# Nanobody variants against a bacterial CoA-binding domain-containing protein

The target was a CoA-binding domain-containing protein from Bacteria, and its sequence may represent a single domain. The binding site combined loops with parts of helices and strands, presenting charged side chains, nonpolar patches and exposed backbone.

Target sequence: MSGAGLPGEDGDAIGRLLGDVRTIAMVGASPDPSRPSFGIMRYLQSAGYRVIPVNPGHAGTVLHGEPVRASLKEAGPVDLVNVFRRSEAIDEVVDQAIAARAPAIWTQLGIDNEPALARARAAGLEVVSRRCISVEHSRRR

Starting nanobody (VHH) sequence: QLQLVESGGGLVQAGGSMRLSCAASRNVIFYRVGWHRQAPGKQRELVAKIFGTITDYADSVKGRFTISRDNTKNTVYLQMNSLKVEDTAVYYCAAGRHTESQAYWGQGTQVTVSS

Predicted starting complex, target first:
Amino acid sequence: MSGAGLPGEDGDAIGRLLGDVRTIAMVGASPDPSRPSFGIMRYLQSAGYRVIPVNPGHAGTVLHGEPVRASLKEAGPVDLVNVFRRSEAIDEVVDQAIAARAPAIWTQLGIDNEPALARARAAGLEVVSRRCISVEHSRRR
Amino acid sequence: QLQLVESGGGLVQAGGSMRLSCAASRNVIFYRVGWHRQAPGKQRELVAKIFGTITDYADSVKGRFTISRDNTKNTVYLQMNSLKVEDTAVYYCAAGRHTESQAYWGQGTQVTVSS
């Protein structure tokens, strides 16, 4: 059996999630090379993921070969929403992820809005918070 | 809290087809859902799984089995084609979350493939 282990198996929950997703919406993706999202998008692409950048301020431009979408809705079906937005914006991203029926949301280090993340969990989304997705992926290569 | 009920098993001739159903007591759109099987004297093995848009299969069933989902009915299916005697087993539906250790299992449905 290729891929992740059995459902509900103890151990590395993050590794199982990363093994089960293929398309990631990167909300707050930036064309600024000094921002963490810029390099992390390239890393995830090199690891075999399709990464759809979502940023209304850069919509219609191309970032790492992908057209930037104006909204999460415009990204189409995705397996994971990876969030690079300030903590006060997380409520909006949670609402969008619920509306898009995304099964998982992942917030990066330094982003903290537990009430919003609790709403995501209550709506059924799996939540990973306060972790860098590229670090967690590279650790399990 | 999440209950899973398998149905659709029975006796089928080798080369035949059968569809198993796993009815969930509530929406499982955000779960990884899998079909497992246990043949007599063997360990339980994962046969197929679905999460989001992604499906995956054991090598022994690739090309013959298809997992699918109807979210309006809270039901996951396993379409089994070109059945072999080796496919004889109790088939179990299981659902779980990546971030939780708990898994939910159905009671199983017997599939018997006769030659």

All structures, and all gains, losses and ties in binding, were computed rather than measured. Each design was made by mutating the running best binder and was compared with it. Residues are numbered sequentially along each chain, not by an antibody scheme.

## 1. F30->V

The predicted affinity of the F30->V variant was lower than that of the starting design. In CDR1, F30 had rested against target R101, A102, P103, G124 and L125. No reliable binding pose emerged with valine, whose short, branched side chain may have been unable to span this patch.

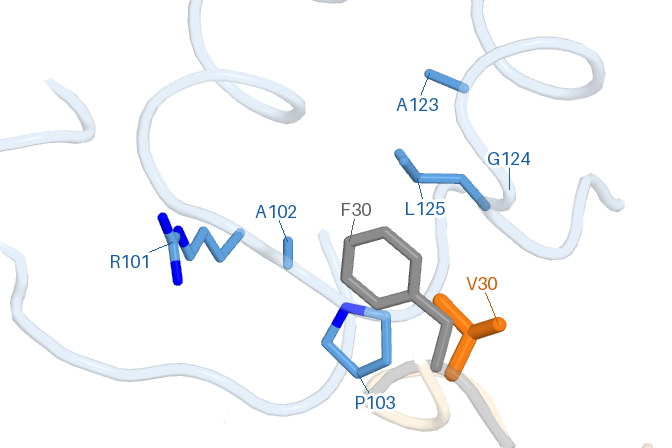
F30->V, with the old side chain in gray, the new one in orange, and target R101, A102, P103, G124 and L125 in blue. Only one of the repeated predictions is pictured each time, with dashes for its possible hydrogen bonds; some don't hold up in repeat predictions, and the text doesn't count them.

## 2. E100->R

E100->R was predicted to impair binding. E100, in CDR3, had only grazed target R16, and the arginine variant could not be placed with confidence. Repulsion from R16 was one possible cause, although so marginal a contact offered little evidence.

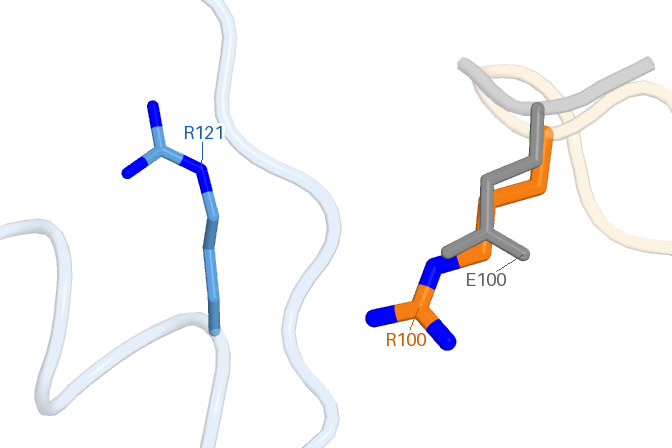
E100->R, shown with target R121.

## 3. D56->Q

Modelled binding with D56->Q improved, and this design became the running best. In CDR2, aspartate had merely brushed target M1 and S2, whereas glutamine donated a hydrogen bond to target D20. A neutral amide plausibly suited this acidic neighbour better than another carboxylate.

The pose also shifted. Binder K49 gained a salt bridge to target E9, binder T53 a backbone hydrogen bond to target D79, and binder W105 contact with target P7, while binder R32 lost its salt bridge to D20.

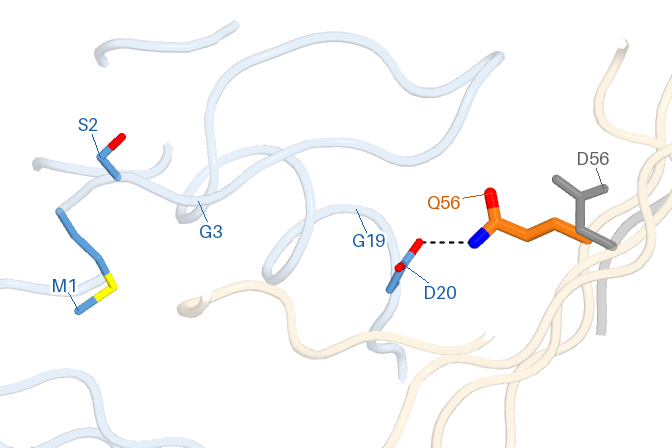
D56->Q, shown with target M1, S2, G19 and D20.

## 4. T53->K

The T53->K variant had lower computed affinity than the running best. In CDR2, T53 had touched target P77 and hydrogen-bonded to target D79 through both backbone and side chain. Lysine kept only the P77 contact, and binder R97 lost its hydrogen bond to the target L125 backbone. A short hydroxyl side chain apparently served D79 better than a long, positively charged one.

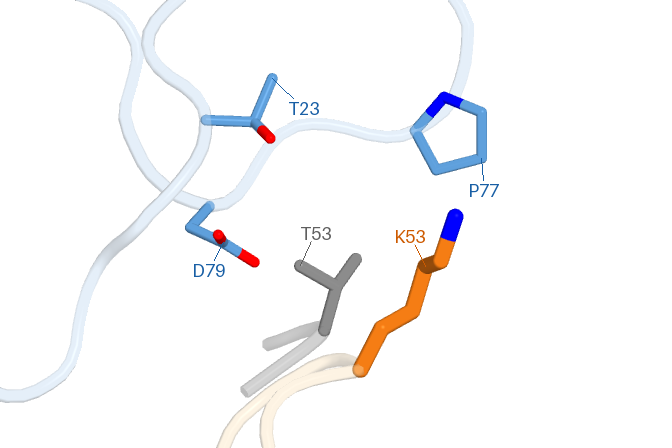
T53->K, shown with target T23, P77 and D79.

## 5. E100->F

E100->F was expected to impair binding severely. Binder E100 had now been only marginally in contact with target G3 and A4, yet phenylalanine left the complex without a dependable pose. These contacts did not explain so large a loss.

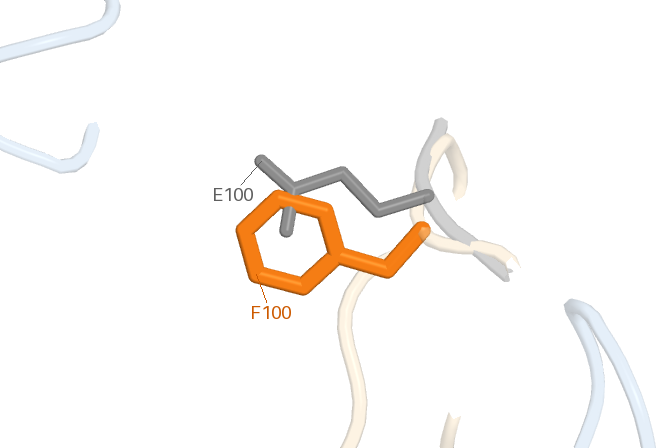
E100->F, with no target residue near enough to be drawn.

## 6. F51->M

Predicted binding with F51->M worsened sharply. F51, in CDR2, had lain against target L17, D20, V21 and P103, and the methionine variant had no convincing placement. This largely nonpolar patch may have required the breadth and rigidity of a ring, which a flexible hydrophobic chain could not supply.

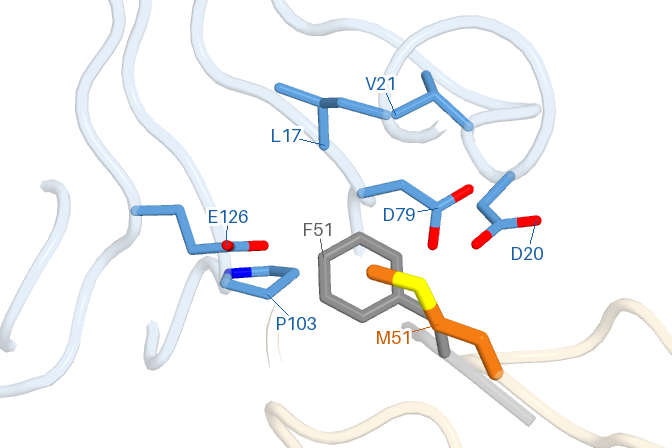
F51->M, shown with target L17, D20, V21 and P103.

## 7. E100->W

The E100->W variant's computed affinity was about the same as that of the running best, which was retained. Tryptophan made no persistent target contact, but the pose shifted. Binder R32 exchanged its salt bridge with target E9 for bridges with target D20 and E126, and binder F30 reached target A123. Binder K49 and R97 lost contact with E9 and E126, respectively. These changes may have offset one another, but did not explain why tryptophan was tolerated when phenylalanine was not.

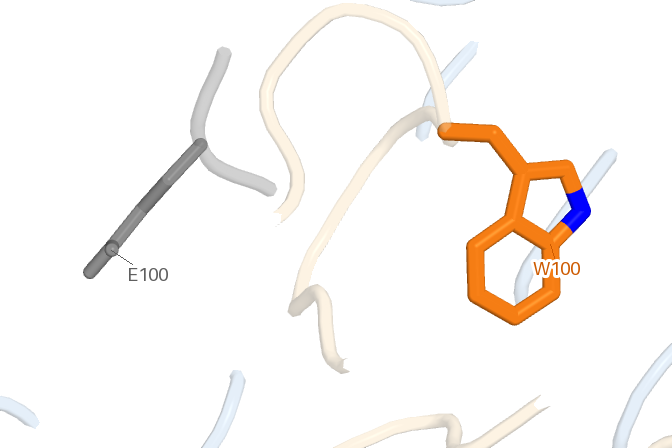
E100->W, with the old binder laid onto the new pose and no target residue near enough to be drawn.

## 8. A103->I

A103->I was predicted to improve binding and was carried forward with D56->Q. In CDR3, alanine had scarcely reached target L6, whereas isoleucine packed against target A4 and L6. The larger aliphatic side chain probably buried more nonpolar surface on the target's N-terminal loop.

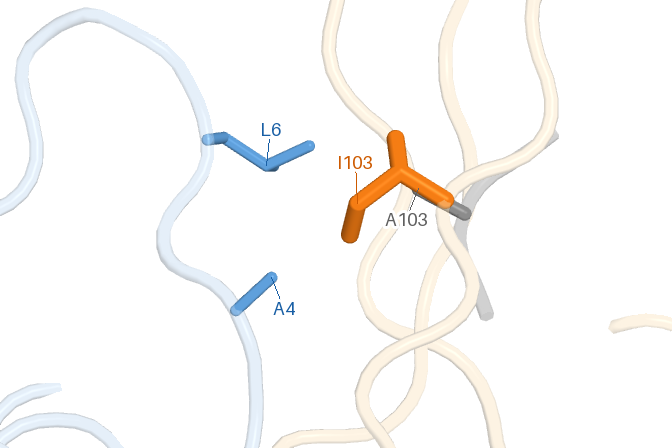
A103->I, shown with target A4 and L6.

## 9. H98->D

Computed binding with H98->D worsened greatly. H98, in CDR3, had nestled among target R16, L17, D20 and E126, with side-chain hydrogen bonds to D20 and E126 and a backbone hydrogen bond to E126. Aspartate yielded no reliable pose, plausibly because it put a negative charge between acidic residues and removed a hydrogen-bond donor.

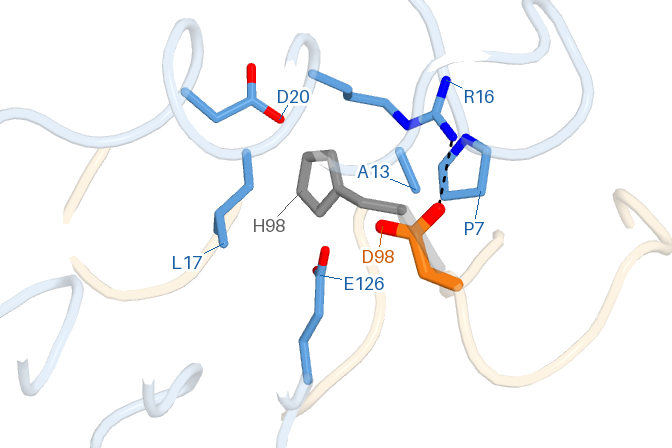
H98->D, shown with target R16, L17, D20 and E126.

## 10. R32->K

The R32->K variant roughly matched the running best in predicted affinity and was not adopted. In CDR1, R32 had contacted target L6, formed a salt bridge with target E9 and hydrogen-bonded to the target A4 backbone, despite lying near the like-charged target R16.

Lysine lost the A4 bond, kept the other contacts and added a salt bridge to target D20. Elsewhere, binder I29, T53 and R97 lost some packing. Either positive side chain seemed adequate here.

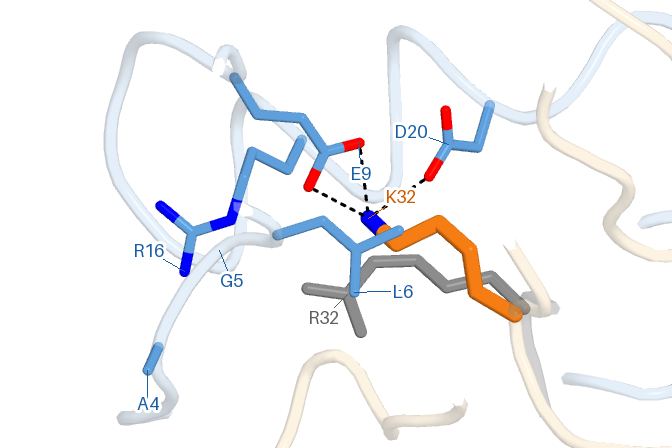
R32->K, shown with target A4, L6, E9, R16 and D20.

## 11. H98->S

H98->S was expected to weaken binding substantially. Serine still touched target E126 and made backbone hydrogen bonds with target S2 and G3, but lost histidine's bonds to target D20 and E126 and its packing against target R16 and L17. Binder R32 switched from target E9 to D20 and E126. Serine was presumably too small to replace the ring, even without aspartate's charge.

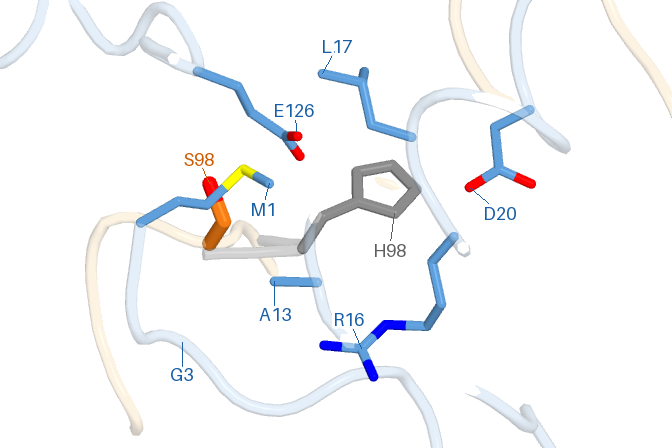
H98->S, shown with target M1, G3, R16, L17, D20 and E126.

## 12. I103->F

Modelled binding with I103->F worsened. Phenylalanine preserved isoleucine's contacts with target A4 and L6 and added target G5, so lost contacts did not account for the decline. A branched aliphatic side chain may simply have fitted this loop better than a flat ring.

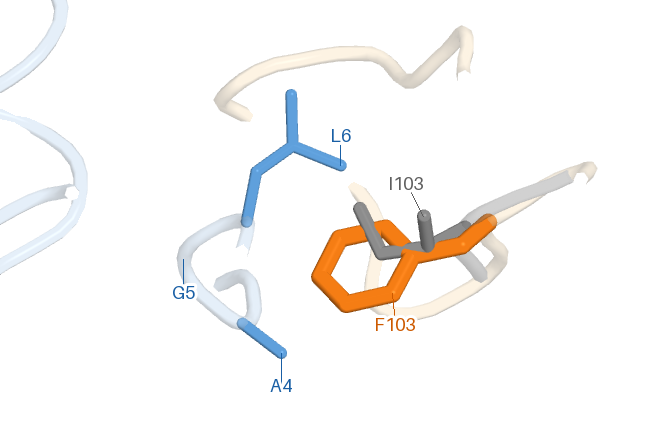
I103->F, shown with target A4, G5 and L6.

## 13. R32->Y

The R32->Y variant's predicted affinity fell below that of the running best. Tyrosine only skimmed target G8 and D20, giving up arginine's interactions with target A4, L6 and E9. The pose shifted, and binder K49 also lost its salt bridge to E9. Unlike lysine, tyrosine offered no positive charge to this acidic region, which probably contributed.

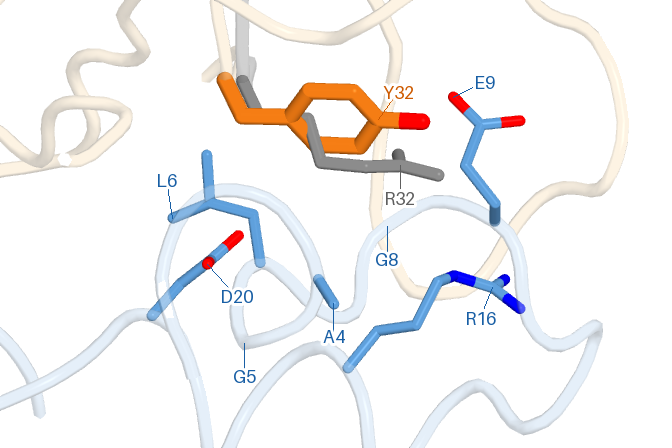
R32->Y, shown with target A4, L6, G8, E9 and D20.

## 14. R97->N

R97->N was predicted to impair binding markedly. In CDR3, R97 had hydrogen-bonded to the backbone of target G124 and L125 and leaned on target E126. Asparagine made only glancing contact with target G3, A4 and G124 in a shifted pose. Although also a hydrogen-bond donor, it likely lacked arginine's reach.

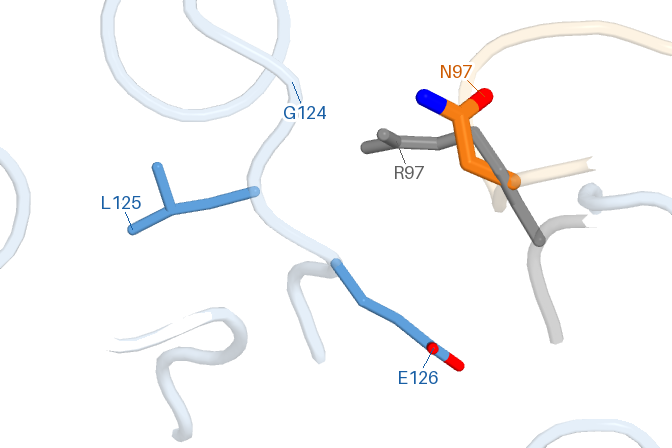
R97->N, shown with target G124, L125 and E126.

## 15. F30->N

Computed binding with F30->N held about level, leaving the running best unchanged. Asparagine covered less of the target than phenylalanine, but still touched P103 and G124 there and added a hydrogen bond to the G124 backbone. Binder R97 lost its bonds to target G124 and L125. The new hydrogen bond, which valine's side chain could not form, may have compensated for these losses.

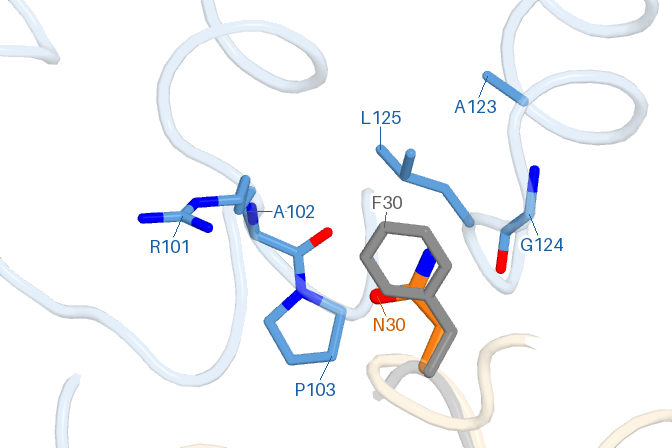
F30->N, shown with target R101, A102, P103, G124 and L125.

## 16. I54->R

The I54->R variant had far higher predicted affinity and became the running best. In CDR2, isoleucine had contacted only target R22. Arginine kept that contact, packed against target D20 and hydrogen-bonded to the backbone of target G19 and V21.

Carbonyls exposed near a helix end are good partners for a guanidinium group. These bonds apparently outweighed both the nearby positive charge of R22 and binder R97's loss of packing on target G124 and bonding to target L125.

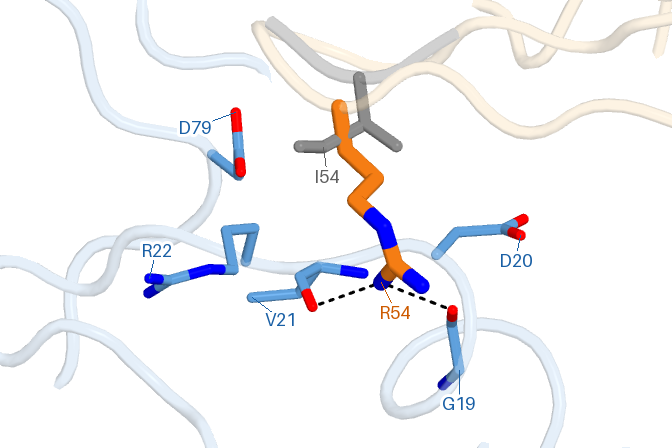
I54->R, shown with target G19, D20, V21 and R22.

## 17. H98->F

H98->F was expected to weaken binding. Phenylalanine retained the packing against target R16, L17, D20 and E126 and the backbone bond to E126, but could not make histidine's side-chain hydrogen bonds. New contacts with target M1 and G3, and a salt bridge from binder R97 to E126, did not make up the difference. The milder loss than with serine or aspartate suggested that ring shape and polarity both mattered.

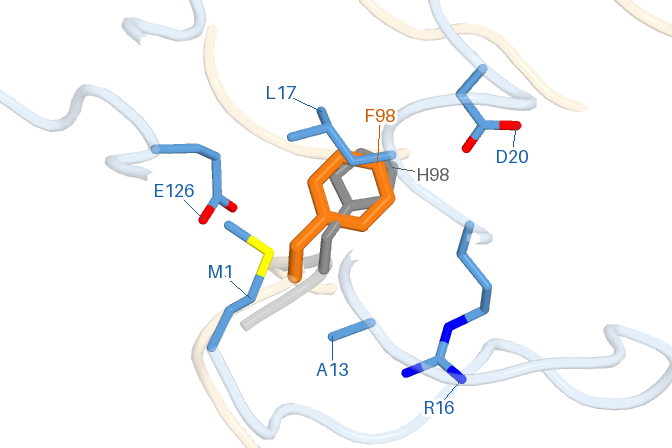
H98->F, shown with target M1, R16, L17, D20 and E126.

## 18. R32->E

Modelled binding with R32->E worsened greatly. Arginine had touched target L6 and paired with target E9, whereas glutamate found no stable contact and the binder adopted a different pose. Repulsion from E9 was a likely cause, consistent with positive lysine being tolerated and neutral tyrosine falling in between.

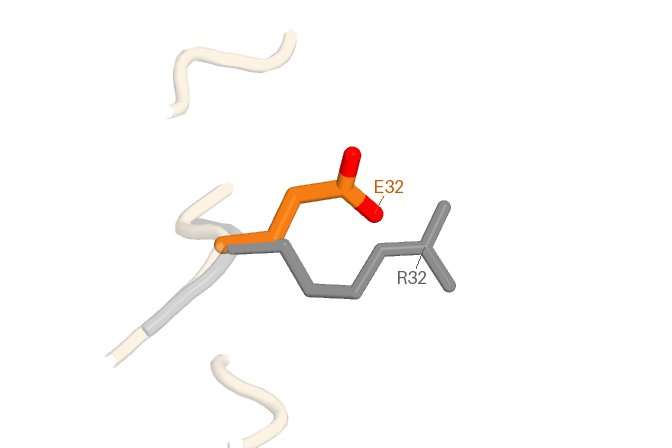
R32->E, with the old binder laid onto the new pose and no target residue near enough to be drawn.

## Final design and interface preferences

The best design overall was D56->Q + A103->I + I54->R. It had a confidently modelled interface and far better predicted binding than the starting nanobody.

Final sequence: QLQLVESGGGLVQAGGSMRLSCAASRNVIFYRVGWHRQAPGKQRELVAKIFGTRTQYADSVKGRFTISRDNTKNTVYLQMNSLKVEDTAVYYCAAGRHTESQIYWGQGTQVTVSS

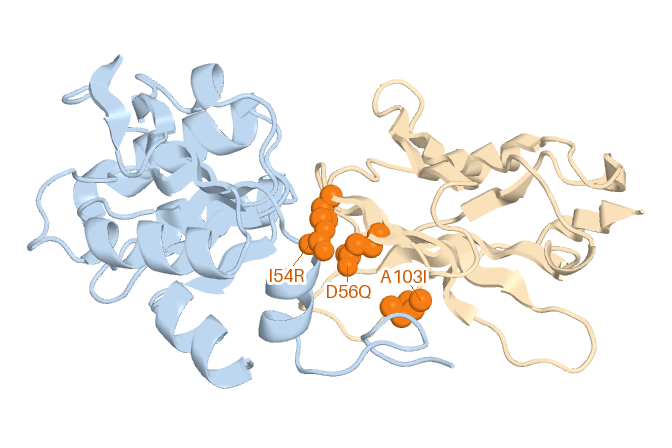
The final complex, with the target in pale blue, the binder in pale orange and side chains that differ from the start as orange spheres.

The predictions favored a binder that met the target's acidic residues with hydrogen-bond donors and well-placed positive charge: H98 between target D20 and E126, Q56 beside D20, T53 at target D79, and arginine or lysine at position 32 near target E9. They also favored long arginine side chains at binder positions 54 and 97 to reach exposed target backbone.

Nonpolar patches were best served by an aromatic ring at binder position 51, against target L17 and P103, and by isoleucine at binder position 103, against target A4 and L6. Binder position 30 accepted either broad packing from phenylalanine or a hydrogen bond from asparagine.

In the binder, the predictions disfavored acidic residues at 32, 56 and 98, tyrosine at 32, serine or phenylalanine at 98, and the shorter asparagine at 97. Valine at 30, methionine at 51, lysine at 53 and phenylalanine at 103 also fared worse. Position 100 tolerated glutamate or tryptophan but not arginine or phenylalanine, so even a residue with little target contact was not free to vary.